Reading the interface between a minibinder and sll0410

The target is sll0410, a putative esterase from Synechocystis sp. Its binding site combines an exposed strand with neighbouring helices and loops.

Target sequence: MSDSPKPQLPPSPQGDHCLVHQQELEAVTEKWFEIMVRVQPHHTDYGGVVWHGTYLTWLETARVECLRSIGVDFADLVKLGCDLPVVSLALRYHRAIRLGQTAVIKVQMQEIQKVRLEWQNQIVCLETGEPCVTGKITLVAIDPAKGKIMRRLPPVVQEHLLKLRQ

Starting minibinder, 66 residues: LRIRLDPDSDEEIDIQVDFDPDKGKVVVKLNGEEFVLQRSDEPVVKSSEKYEVVFYGDDLTIRSLH

Predicted starting complex, target first:
Amino acid sequence: MSDSPKPQLPPSPQGDHCLVHQQELEAVTEKWFEIMVRVQPHHTDYGGVVWHGTYLTWLETARVECLRSIGVDFADLVKLGCDLPVVSLALRYHRAIRLGQTAVIKVQMQEIQKVRLEWQNQIVCLETGEPCVTGKITLVAIDPAKGKIMRRLPPVVQEHLLKLRQ
Amino acid sequence: LRIRLDPDSDEEIDIQVDFDPDKGKVVVKLNGEEFVLQRSDEPVVKSSEKYEVVFYGDDLTIRSLH
């Protein structure tokens, strides 16, 4: 479930809301990584309000894409015997985003503490400029065969992650 | 953990989840209301008037009640 929903909109020039801008991917390696999602009916309840769980899915997508942009692909982690599950989150849900609005999802990885990856997160409504979700989510490296926290990240993973801290 | 949230969509809420993978213990705080769940061979369910929290395997589900 790492892929954003593909809208039926045609590919189009700059400024189209259905495109992922390549410039945003470049900026993420040094600052906040951003994606945009136009809210669709499946994101919302009967009243057109985005489900609280949908925001977590968007934050996960942004984290996965951010890591991919620096060479850390979750599919490759399995081959290295490494899993990065969420072990902590502290989120505040402010105002809801509604059907037809656009969510700007921003994630930023903080300093790595051995095998813990702490992320700052923001989701903002593009149209109003107001924050919707803010807070922290922490992943930890776990050996999936043992179910235990790993002593260290695989060296290749650590090398790639240091690029975000550049 | 995989965390599923299904509170009321308009609800302003502070959510805090802290999971200890070695002990299999999760602490959930929802607007200051605390739930402590220990991993078990069967689903663990804790409830209040507003929320239900279920912990099973690697899945944590938080639901709003009415």

All structures and binding changes here are computed, and none is measured in the lab.

At the start, the binder's second strand pairs with the target's: binder I13, I15, V17 and F19 form backbone hydrogen bonds with target Y93, L91, L89 and V87, respectively. In the binder's first strand, I3 and L5 rest against target L56, and the connecting loop passes target H52. Each design is compared with the baseline, the best design so far.

1. Would the binder bind better or worse after D10->F? Prediction: Slightly better. In the binder's connecting loop, aspartate only grazes target V49 and H52, whereas phenylalanine lies against H52, H94, R95 and A96. Either the added packing or the removal of a negative charge could help, and this design alone cannot separate them. D10->F joins the baseline.

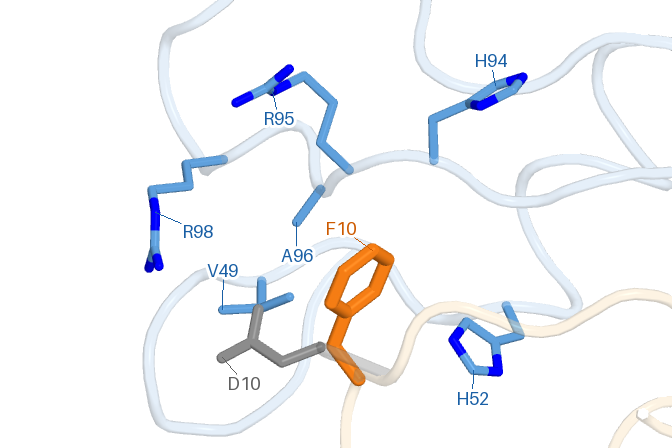
D10->F, with the old side chain in gray, the new one in orange, and target residues including H52, H94, R95 and A96 in blue. Here and below, any dashes link polar atoms that lie close in one sampled model; a bond that most other predictions lack is treated as absent in the text.

2. Should P21->H be considered a downgrade from the baseline? Prediction: No, essentially a lateral move. Just past the binder's second strand, proline touches target V87, I142 and I149. Histidine gives up V87 but reaches target K148 and hydrogen-bonds to the backbone of G147, plausibly an even trade. The baseline keeps P21.

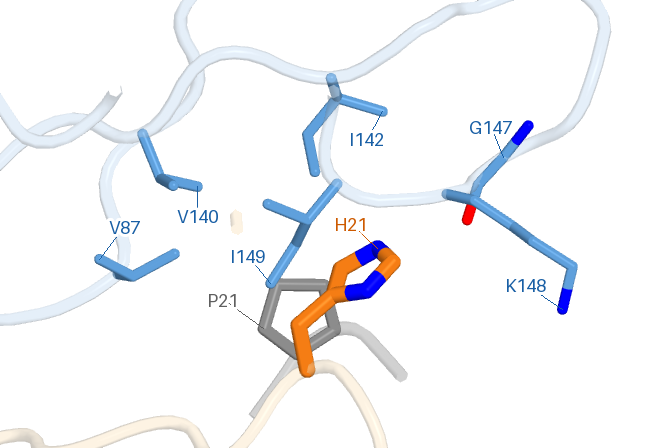
P21->H beside target V87, I142, G147, K148 and I149.

3. Does the R2->Y design retain, exceed or fall short of the baseline's binding? Prediction: It retains it. Arginine in the binder's first strand forms a salt bridge with target E60, while tyrosine finds no lasting contact. That charge pair therefore seems to contribute little. R2 stays.

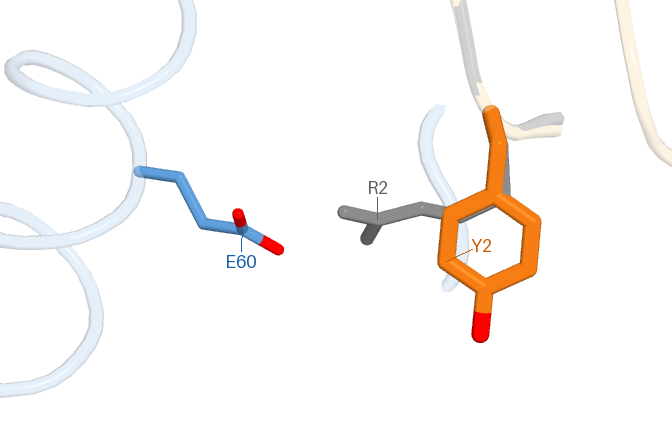
R2->Y with target E60.

4. Does the L1->I design bind more tightly than the baseline? Prediction: No, just as tightly. With either side chain, the binder's first residue hydrogen-bonds to target V86, backbone to backbone. Such a bond needs no particular side chain, which may explain the tolerance. L1 is kept.

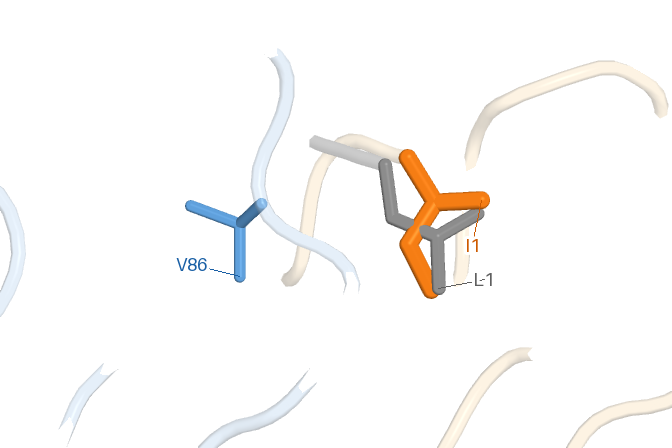
L1->I next to target V86.

5. Would binding be better or worse after F10->I? Prediction: Neither, it should be similar. Isoleucine leans on target V49 in place of the ring's contacts with H52, H94, R95 and A96. The binder loop apparently manages without an aromatic residue here. F10 remains in the baseline.

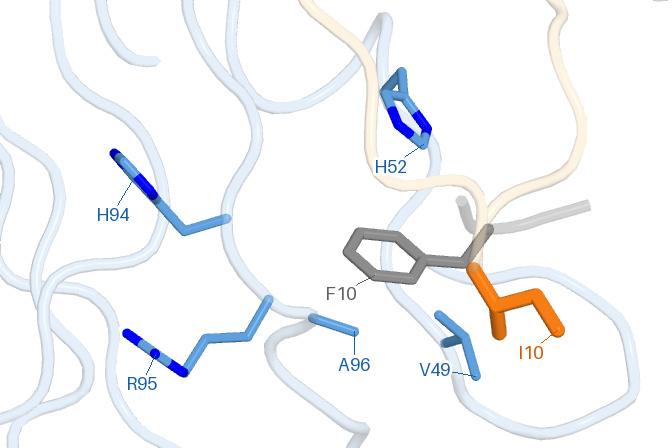
F10->I among target V49, H52, H94, R95 and A96.

6. Is P21->L a step down from the baseline? Prediction: No, a step sideways. Proline sits against target V87, I142 and I149, while leucine merely brushes I142, G147 and I149. Together with the histidine design, this suggests that close packing at this binder loop position is dispensable. The mutation is not kept.

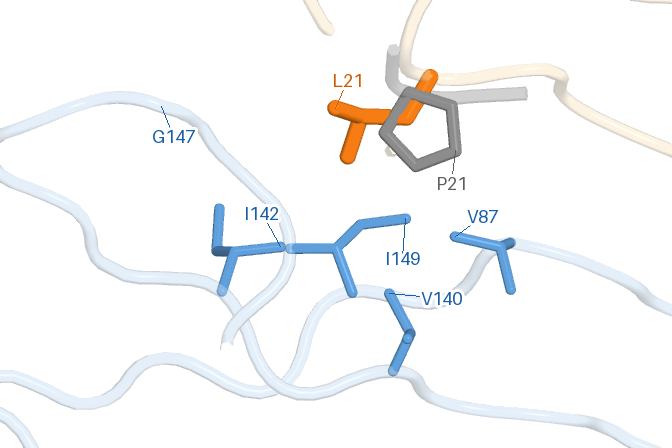
P21->L near target V87, I142, G147 and I149.

7. Does D14->E match, surpass or trail the baseline in binding? Prediction: It matches it. Both acids, on the binder's second strand, lie against target R92 and form a salt bridge with it. Glutamate is longer but carries the same charge, so the pairing seems to accommodate either. D14 stays.

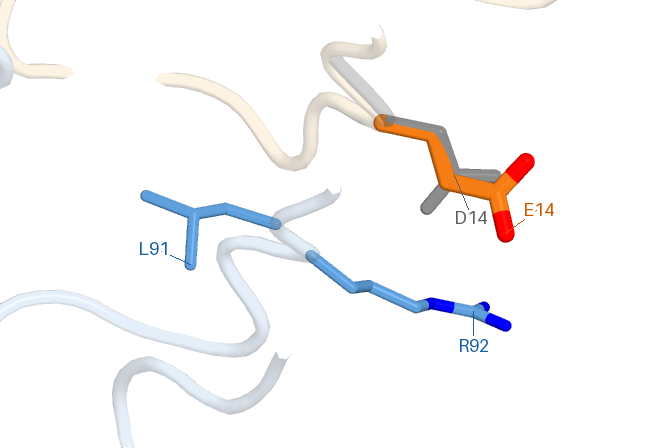
D14->E alongside target L91 and R92.

8. Does the E11->Y design hold the target more tightly than the baseline does? Prediction: No, less tightly. Glutamate in the binder's connecting loop makes only glancing contact with target H52 and Y93. Tyrosine settles against target V49 and A96, but binder F10 loses target R95 and A96, and binder L5 loses target G53. The bulky ring may disturb the loop, although similar losses are harmless in other designs, so the cause is uncertain. E11 is retained.

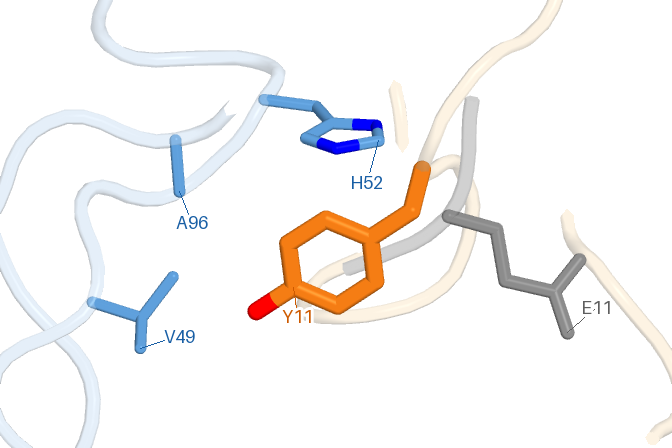
E11->Y with target V49, H52 and A96.

9. Would the binder fare better or worse with F10->Y? Prediction: Neither, it should bind similarly. Tyrosine adds only a hydroxyl, yet it just skims target H52 and gives up H94, R95 and A96. Elsewhere, binder V17 gains contact with target L89. Phenylalanine's particular contacts again look optional, and the baseline is unchanged.

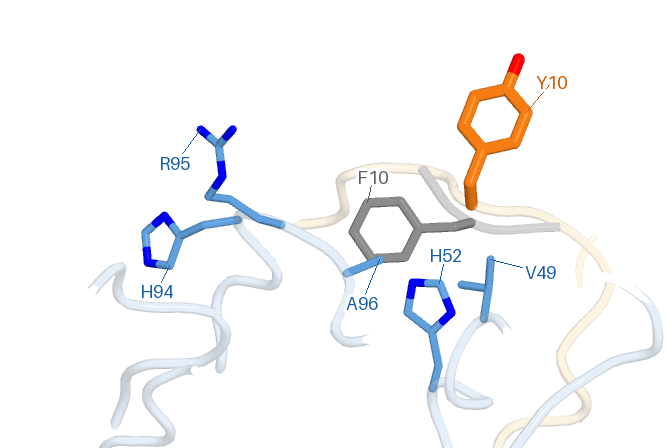
F10->Y near target H52, H94, R95 and A96.

10. Should F10->N count as a downgrade? Prediction: No, it is about level. Asparagine replaces the ring's packing with faint contacts to target V49, H52, A96 and R98. It resembles the original aspartate but is neutral, so the slight gain at binder position 10 may owe more to losing the charge than to adding bulk. F10 stays.

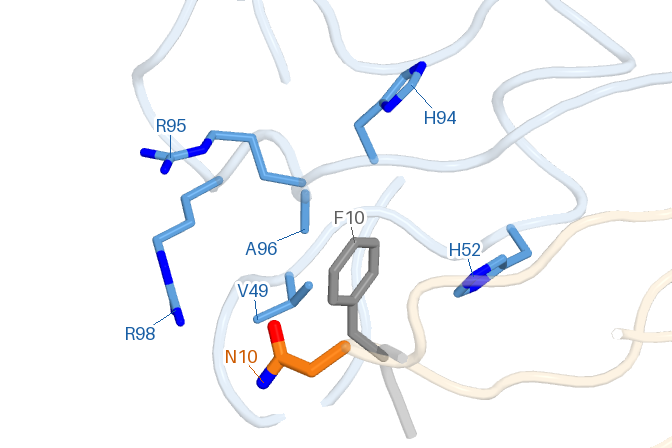
F10->N among target V49, H52, A96 and R98.

11. Does the I13->L design retain, exceed or fall short of the baseline's binding? Prediction: It exceeds it. At the start of the binder's second strand, leucine preserves isoleucine's backbone hydrogen bond and packing with target Y93, and also reaches target H52. Binder I15 gains contact with target L91, while binder D14 loses its packing against target R92. Moving the side chain's branch farther from the backbone probably improves the fit. I13->L joins D10->F in the baseline.

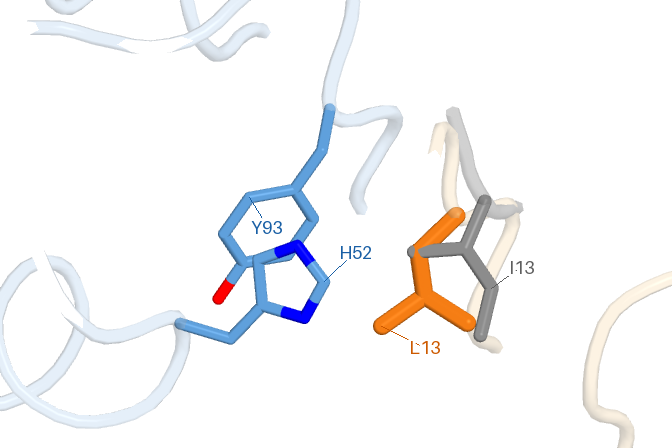
I13->L beside target H52 and Y93.

12. Does F19->Y make binding tighter than in the new baseline? Prediction: No, about as tight. Either ring rests on target V87, and the backbone hydrogen bond to it persists, though binder I15 slips away from target Y93. The added hydroxyl appears to offer nothing at this end of the binder strand. F19 is kept.

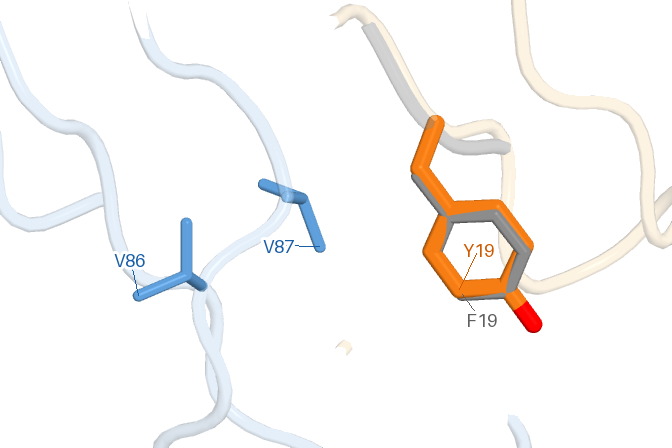
F19->Y next to target V86 and V87.

13. Would the binder bind better or worse after L5->T? Prediction: Worse, apparently. Leucine in the binder's first strand covers target H52, G53 and L56, all helical residues. Threonine instead hydrogen-bonds to the backbone of G53. Despite new contacts elsewhere, including binder I3 with target L56, the smaller, polar side chain likely cannot replace leucine's hydrophobic packing. The baseline keeps L5.

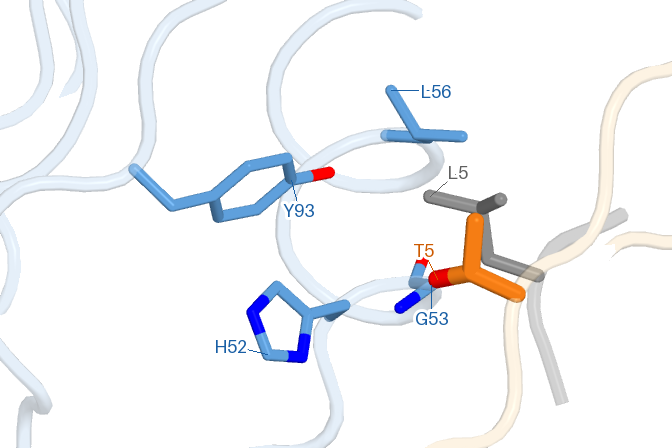
L5->T with target H52, G53, L56 and Y93.

14. Is P7->T a downgrade from the baseline? Prediction: No, an upgrade. Proline in the binder's connecting loop hardly reaches target W51, whereas threonine hydrogen-bonds to target H52. Binder L5 gains a backbone hydrogen bond with target G53 and binder I3 meets target L56, although binder I15 loses target Y93. The new polar contact and release from proline's rigid ring may both contribute. P7->T is carried forward.

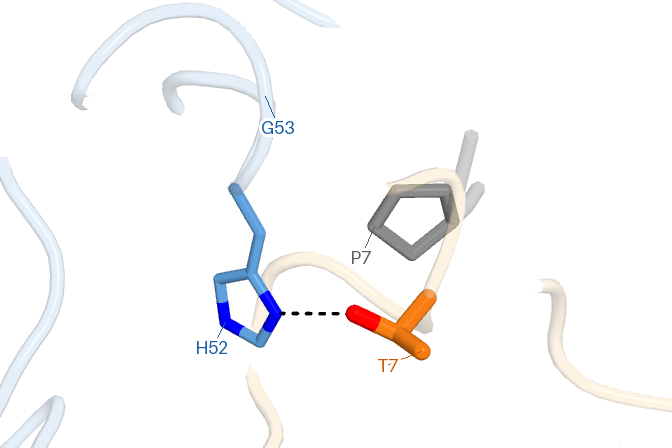
P7->T near target H52 and G53.

The best design overall combines D10->F, I13->L and P7->T. It is predicted to bind far better than the start, and its interface is modelled with confidence.

Final sequence: LRIRLDTDSFEELDIQVDFDPDKGKVVVKLNGEEFVLQRSDEPVVKSSEKYEVVFYGDDLTIRSLH

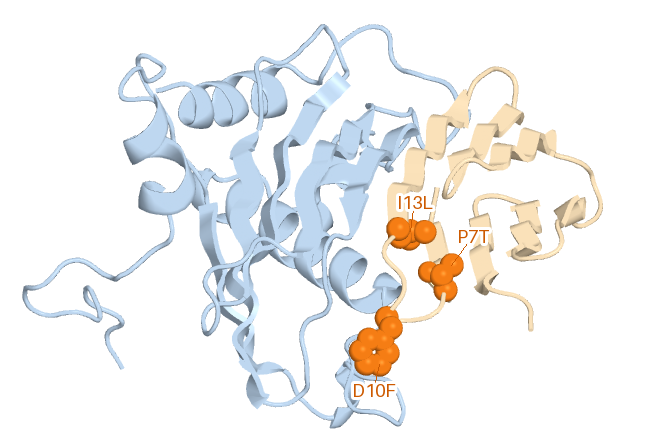
The final complex, with the target in pale blue, the binder in pale orange and the mutated side chains as orange spheres.

The predictions favor a binder that pairs with the target strand from V87 to Y93, using the backbone at binder positions 13, 15, 17 and 19. Hydrophobic side chains accompany that pairing, with leucine preferred to isoleucine at 13 and either phenylalanine or tyrosine accepted at 19. The mutations that matter cluster around target H52, where the predictions favor binder L5 and L13 for packing, T7 for hydrogen bonding and, slightly, an uncharged residue at 10. Binder positions 1, 2, 14 and 21 tolerate the substitutions tried. The predictions disfavor trading the leucine at 5 for a small, polar threonine, or placing a bulky tyrosine at 11, even though each makes new contact with the target.